# Mutating a minibinder against UPF0235 protein COU00_02505

The target is UPF0235 protein COU00_02505 from Candidatus Falkowbacteria.

Target sequence: MLQKFKQQFRQKGEIYLRVKARPNAAATEIKDIMDDETVKIDVAAKPEKGKANAELIKFLAREFAVDKNNIRIIGGAGERVKLIKIKNSNYAKLFQTNVKCQITDVKSISNAKCLN

Starting binder sequence: QNEEEEEEAKLLLLIIIIILENIRDILEEILEDYSKKYYANGDGGGEDAEKAKKIMLMMMDMIIIINEIITELAQQQ

Predicted starting complex, target first:
């Protein structure tokens, strides 16, 4: 079910996920993707502050093959609906540098181009 | 002449992408700060709680939409 998001992540090195979490589940698993692309996830942890969020981050780290430090809950940490940013810091850094290099190169057309 | 127009279009697209990325980053900071304040205050419920939730959901939508526009524009390169 996450194949589209994983493909976007591999392409850009970052994605945003809107997640609707259901705590107190028997297992942590993806249940559905809504029409607005909200990902419903059962979380095998109590809804107490920190426990469900930690389990959710751990699960997403495995799914996207990244360190948990690359996953941030940007908003809704105390709510069921959360906005989560997942990034591969090395890949995202290279992508941002490449875009900046292109802009600089266009302004300096006569002299040099950035490698990549 | 066509090459100059193509280069101007590419530069404009890159500038738009940079502007959108900056707007997205600012909205992320605003959402994070707003979410922390709402959560830290222990939210009393009622109209204020529903208004705060609605605002947070709106900011999440804005960030996602801006990121999708950035992605689509980057694919035009």
């Amino acid at each position: 079910m996450l194949q589209k998001f994983k493909q976007q992540f591999r392409q850009k090195g970052e994605i945003y996920l809107r997640v609707k979490a259901r705590p107190n589940a028997a297992a942590t698993e993806i249940k559905d993707i809504m029409d607005d692309e909200t990902v419903k996830i059962d979380v095998a942890a109590k809804p107490e502050k920190g426990k469900a969020n930690a389990e959710l981050i751990k699960f997403l780290a495995r799914e996207f093959a990244v360190d948990k430090n690359n996953i941030r809950i940007i908003g809704g940490a105390g709510e069921r609906v959360k906005l989560i940013k997942i990034k591969n810091s090395n890949y995202a850094k290279l992508f941002q540098t490449n875009v900046k290099c292109q802009i600089t190169d266009v302004k300096s057309i006569s002299n040099a181009k950035c490698l990549n | 002449q066509n090459e100059e127009e193509e280069e101007e279009a590419k530069l404009l697209l890159l500038i738009i992408i940079i502007i959108l990325e900056n707007i997205r980053d600012i909205l992320e900071e605003i959402l994070e700060d707003y979410s922390k304040k709402y959560y830290a205050n222990g939210d009393g419920g009622g109209e204020d709680a529903e208004k705060a939730k609605k605002i947070m959901l709106m900011m999440m939508d804005m960030i996602i939409i801006i990121n999708e526009i950035i992605t689509e524009l980057a694919q035009q390169q």

All structures here are computed, and every gain or loss reflects a prediction rather than a measured affinity.

1. The binder mutations L31V and I64K give a predicted loss against the starting design. In helix 1, L31 rests against target I74, G75 and L83, while the shorter valine reaches only I74. In helix 2, K64 keeps the isoleucine's contact with target L83 but loses R18. Thinner nonpolar packing over the target's strands is a plausible cause.

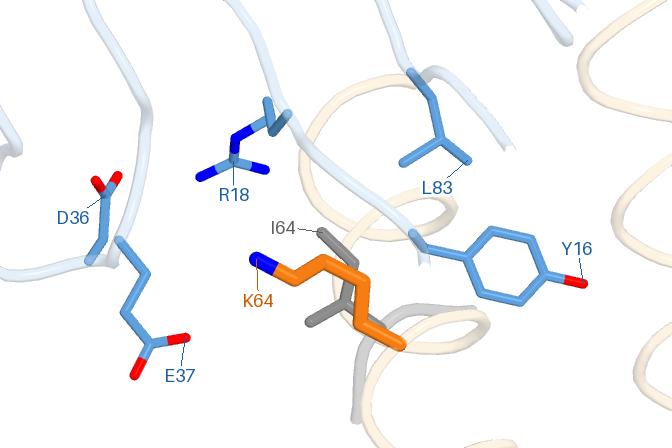
Close-up of I64K near target Y16, R18, E37 and L83, with the old side chain gray, the new one orange and target residues blue. The close-ups each come from a single predicted structure, whose polar contacts are dashed; the description keeps to bonds found in a majority of the models.

2. E68K with A74E brings a predicted gain. Both sit in binder helix 2. E68 lies near the like-charged target E37, and lysine turns that pairing into a salt bridge. A74 has no lasting contact, whereas E74 bridges to target K12. Better charge matching probably helps at one or both sites. This mutant becomes the best design so far, and both mutations carry forward.

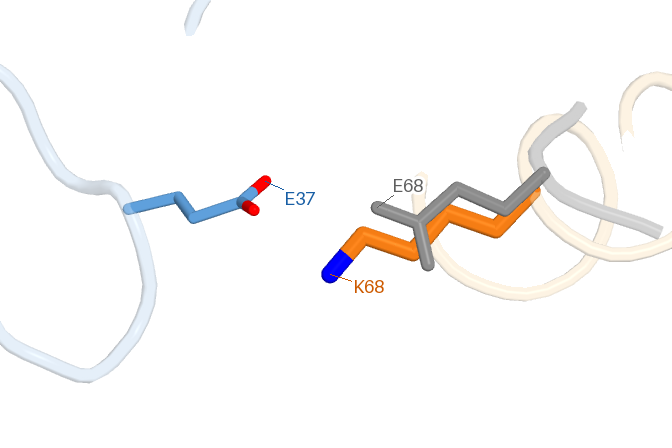
E68K beside target E37.

3. Combining E28K and I70P produces a large predicted loss. Binder E28 hydrogen-bonds to target Y16, lies against I74 and forms salt bridges with R72 and K85, while binder I70 only grazes target K12. The mutant cannot be placed reliably, so its contacts are unknown. Lysine would face positive charges, and proline could disrupt helix 2.

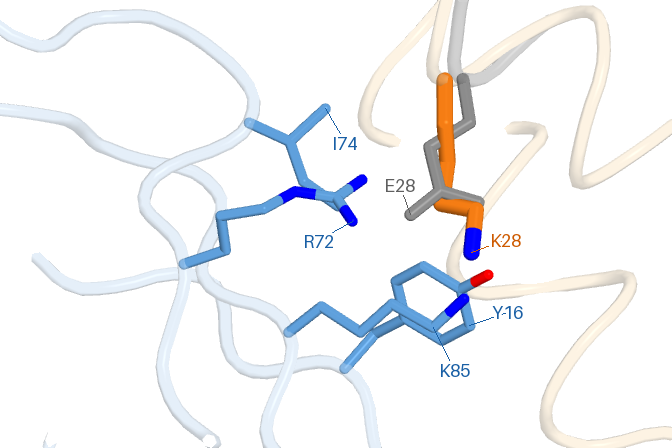
E28K laid onto the earlier design's pose, with target Y16, R72, I74 and K85.

4. For L31D with M60F, the predicted loss is large. Aspartate only brushes target I74 and G75 and gives up the leucine's contact with L83. In helix 2, F60 covers target G75, V81, K82 and L83 just as methionine does. Putting a charge on a nonpolar patch looks the likelier problem, though the phenylalanine may contribute.

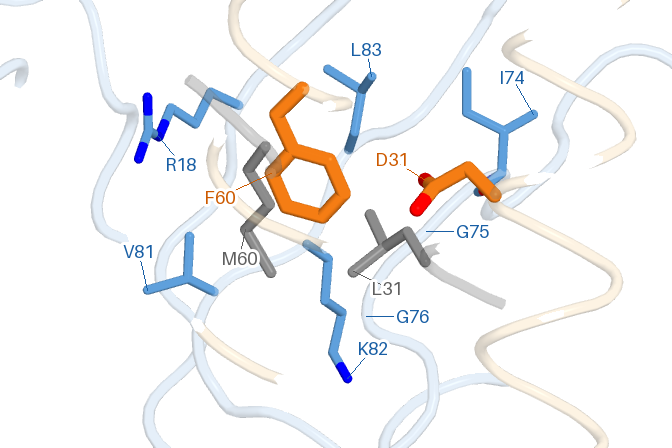
M60F and L31D around target I74, G75, V81, K82 and L83.

5. S35I and N67H together lead to a predicted loss. Binder S35 hydrogen-bonds to the backbone of target G76, in a loop, which isoleucine's side chain cannot do. H67 retains the asparagine's contact with target Y16 and adds E14, while binder L31 slips off target L83. The missing hydrogen bond may outweigh the added contact.

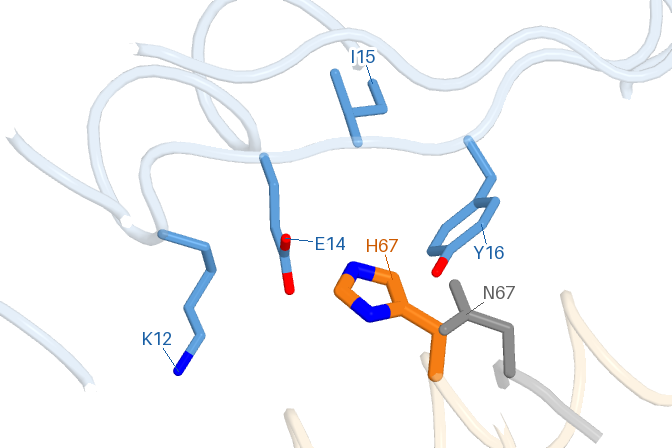
N67H with target K12, E14, I15 and Y16.

6. Pairing L31D with S35I results in a large predicted loss. The binder shifts, and neither new residue holds a contact with the target. Both the leucine's packing and the serine's bond to target G76 disappear, and binder L57 leaves target V81. A new salt bridge from binder E29 to target R72 apparently cannot compensate.

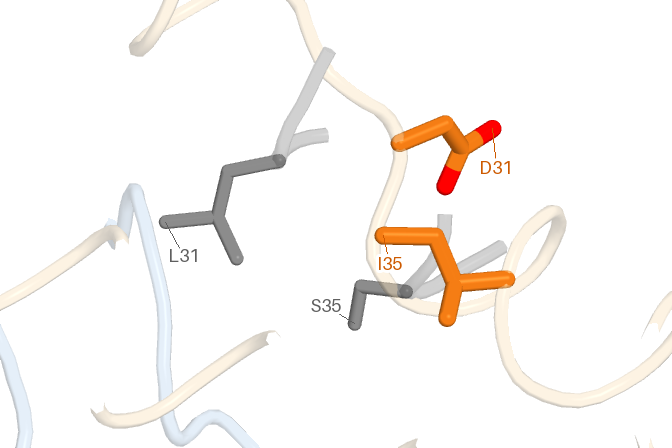
L31D and S35I, with the old binder laid onto the new pose and no target residue near enough to draw.

7. The R24Q, L31M mutant shows a predicted loss. In helix 1, Q24 keeps the arginine's hydrogen bond to target Y16 and removes a like-charge pairing with K12, but forfeits the salt bridge to E14. M31 touches the same target residues as leucine, yet binder S35 loses its bond to target G76. Either missing polar interaction could matter.

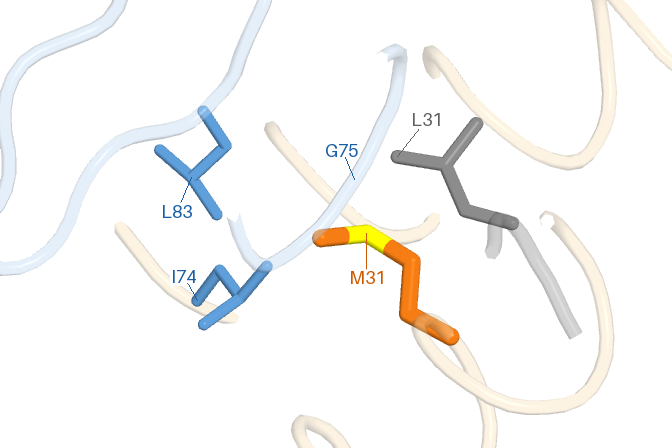
L31M against target I74, G75 and L83.

8. With Y38F and I63N comes a large predicted loss. Binder Y38 only skims target E79, so little visible contact goes with its hydroxyl. N63 still lies against target Y16 and L83, but offers a polar amide to a surface that probably prefers hydrocarbon. The interface also loosens elsewhere: binder L31, L57 and K68 lose target L83, V81 and E37, respectively.

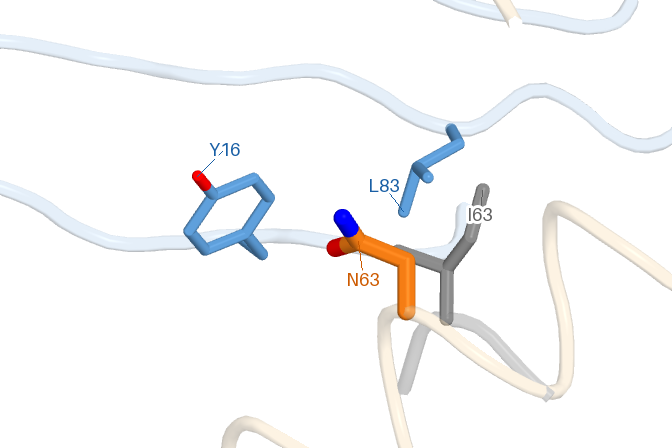
I63N next to target Y16 and L83.

9. L31Y plus L57D yields a predicted loss. Tyrosine preserves the leucine's contacts with target I74, G75 and L83. Binder L57 in helix 2 leans on target V81, whereas aspartate finds no partner. Uncovering that valine may be costly, and the bulkier ring could explain why binder M60 leaves target G75.

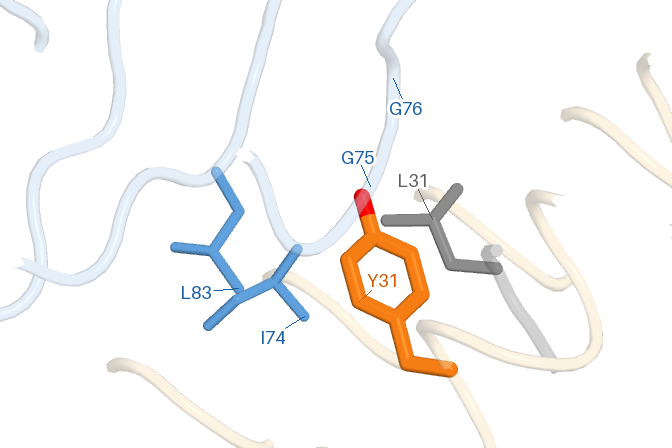
L31Y with target I74, G75, G76 and L83.

10. T71N and Q75D deliver a predicted gain. Both lie near the end of binder helix 2. T71 hardly reaches target K12, while N71 settles against it and makes a hydrogen bond involving backbone. Q75 has no regular partner, but D75 joins binder E74 in bridging to that lysine. Surrounding its positive charge with polar and acidic groups seems favorable, even though binder L31 loses target L83. The best design so far now carries E68K, T71N, A74E and Q75D.

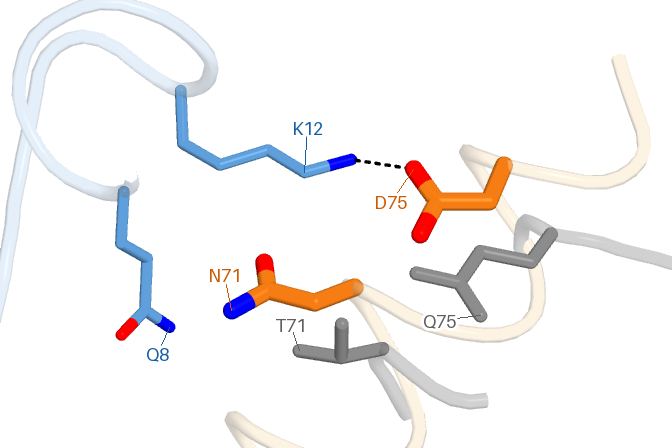
T71N and Q75D near target Q8 and K12.

11. L11D with Y39L leaves the prediction essentially unchanged. Early in helix 1, L11 makes only glancing contact with target I103, and aspartate makes none. Position 39 trades contact with target G78 for K49, and binder L31 regains target L83. Both mutated sites appear tolerant, but neither mutation is kept.

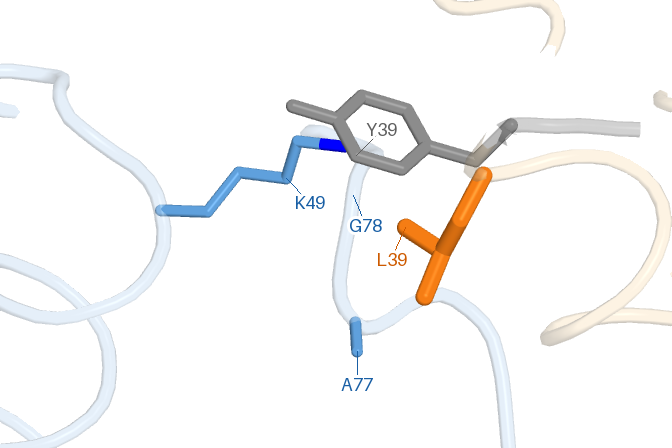
Y39L with target K49, A77 and G78.

12. A predicted loss follows from R24D and L57H. D24 still hydrogen-bonds to target Y16, but lacks the arginine's packing against that ring and its salt bridge to E14. H57 only grazes target V81, which leucine contacts well. Both changes remove interactions, so either could be responsible.

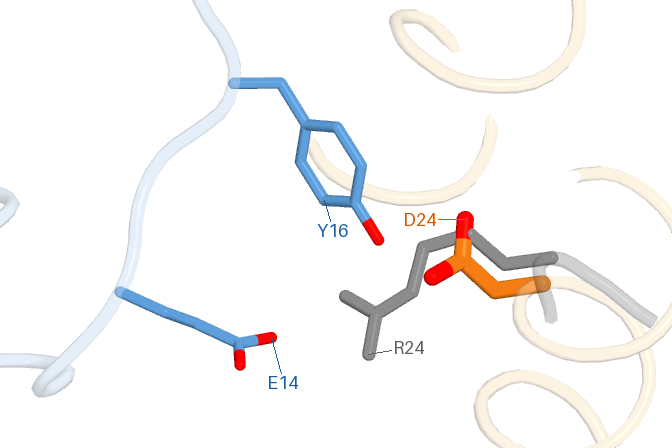
R24D beside target E14 and Y16.

13. S35L combined with N71E causes a large predicted loss. Leucine, like isoleucine earlier, gives up the serine's hydrogen bond to target G76, and it only brushes I74 and G75. Despite its negative charge, E71 loses the asparagine's hold on target K12 and merely skims Q8. Binder L57 also leaves target V81. A suitable charge seems of little use without suitable geometry.

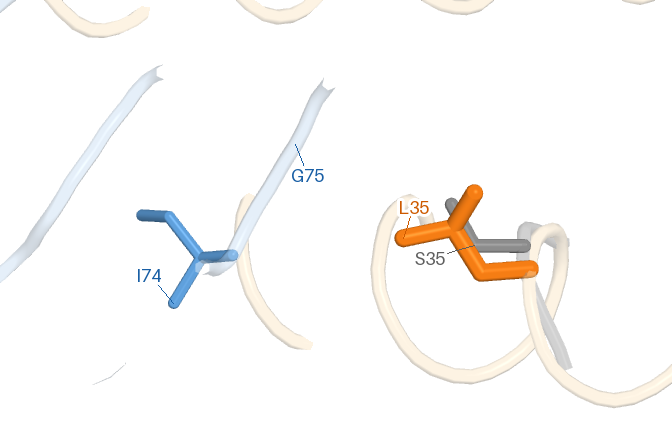
S35L near target I74 and G75, with the old binder laid onto the new pose.

14. The mutations L31I and E74L give a large predicted loss. I31 keeps target I74 but loses G75, as valine did, and binder S35 loses its bond to target G76. Binder L74 exchanges the salt bridge with target K12 for contact with F95. Binder L14 and I18 gain contacts along the target helix around V99 and I103, but these apparently do not offset what is lost.

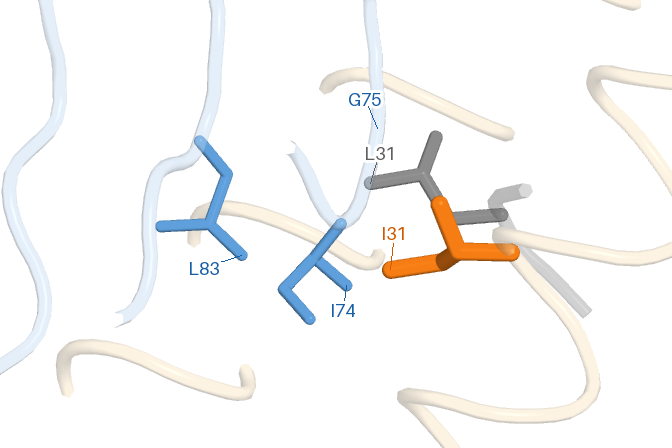
L31I with target I74, G75 and L83.

15. L31D and M60F, now on a background that includes N71 and D75, again produce a large predicted loss. D31 has only a faint hold on target I74 and G75, while F60 keeps the methionine's partners. Binder M56 picks up target G76 and E79, yet neither this nor the added bonds to target K12 rescues the pair.

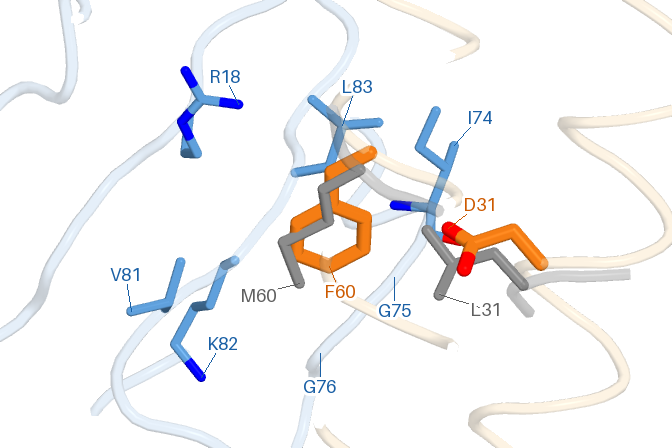
M60F and L31D with target I74, G75, V81, K82 and L83.

16. I64K with K68E registers a predicted loss. This time K64 retains contact with both target R18 and L83, though it brings a positive charge near the arginine. Restoring E68 replaces the salt bridge to target E37 with a like-charge pairing. This fits a benefit from K68, but I64K also appeared in an earlier losing mutant and may share the cost.

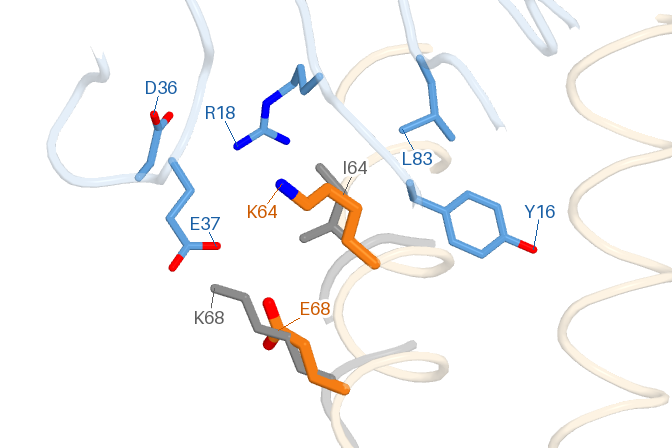
I64K and K68E near target R18, D36, E37 and L83.

17. For K53E and E74P, the result is a predicted loss. In helix 2, K53 lightly touches target E79, and glutamate puts a like charge there. Proline removes the salt bridge from binder position 74 to target K12, and binder D75 loses its bridge too, perhaps because proline distorts the end of the helix.

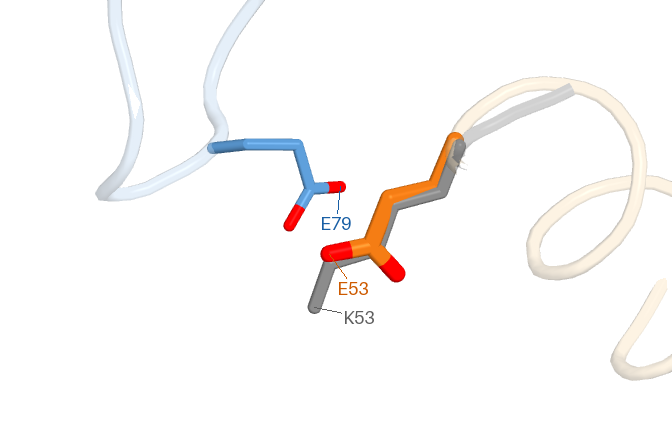
K53E beside target E79.

18. R24D together with L31D incurs a large predicted loss. The binder shifts, and D24 trades the bridge to target E14 for one to K85 while keeping Y16. D31 leaves target I74 and hydrogen-bonds to the backbone of G76 and A77. Meanwhile, binder E28 loses target Y16 and K85. The new polar contacts seem a poor substitute for the original arrangement.

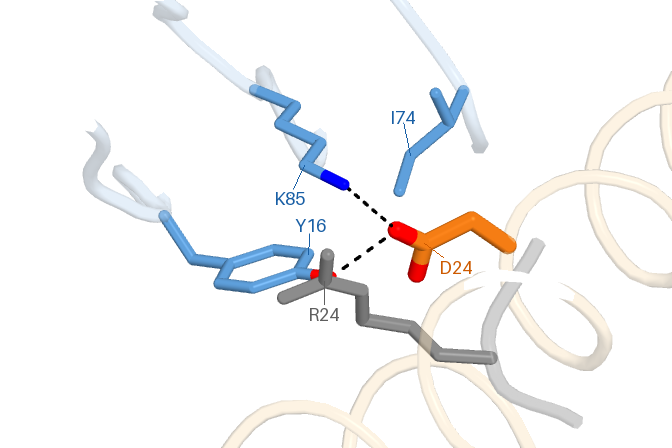
R24D with target Y16, I74 and K85, the old binder laid onto the new pose.

The best design overall is mutant 10, which carries E68K, T71N, A74E and Q75D and shows a large predicted gain over the start, with a confidently modelled interface.

Final binder sequence: QNEEEEEEAKLLLLIIIIILENIRDILEEILEDYSKKYYANGDGGGEDAEKAKKIMLMMMDMIIIINKIINELEDQQ

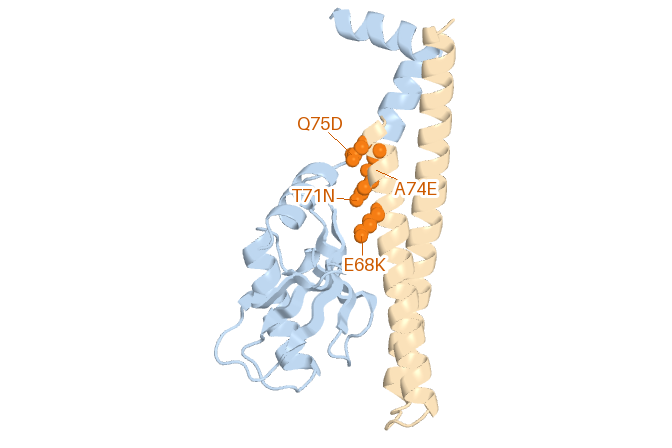
The whole final complex, with the target pale blue, the binder pale orange and the side chains that differ from the start as orange spheres.

What does this target want from a binder? Because the mutations came in pairs, preferences at individual positions remain inferences. The predictions favor a nonpolar center, with binder L31, L57, M60, I63 and I64 covering the target strands around Y16, I74, G75, V81 and L83. No mutant that replaces L31 does as well, and every one with aspartate there suffers a large predicted loss.

Around that center, the predictions favor matched polar groups: binder R24 for target E14 and Y16, an acidic residue at 28 for target R72 and K85, and a small hydrogen-bonding serine at 35 for the target G76 backbone. Binder E32 and D61 also bridge to target R72 and R18, though neither is varied. The gains come late in helix 2, from lysine at 68 facing target E37 and from asparagine at 71 and acids at 74 and 75 gathered around target K12. Binder positions 11 and 39 appear more forgiving.

The predictions disfavor charged or polar residues in the nonpolar center, bulky hydrophobic residues at 35, like charges facing across the interface and proline in helix 2.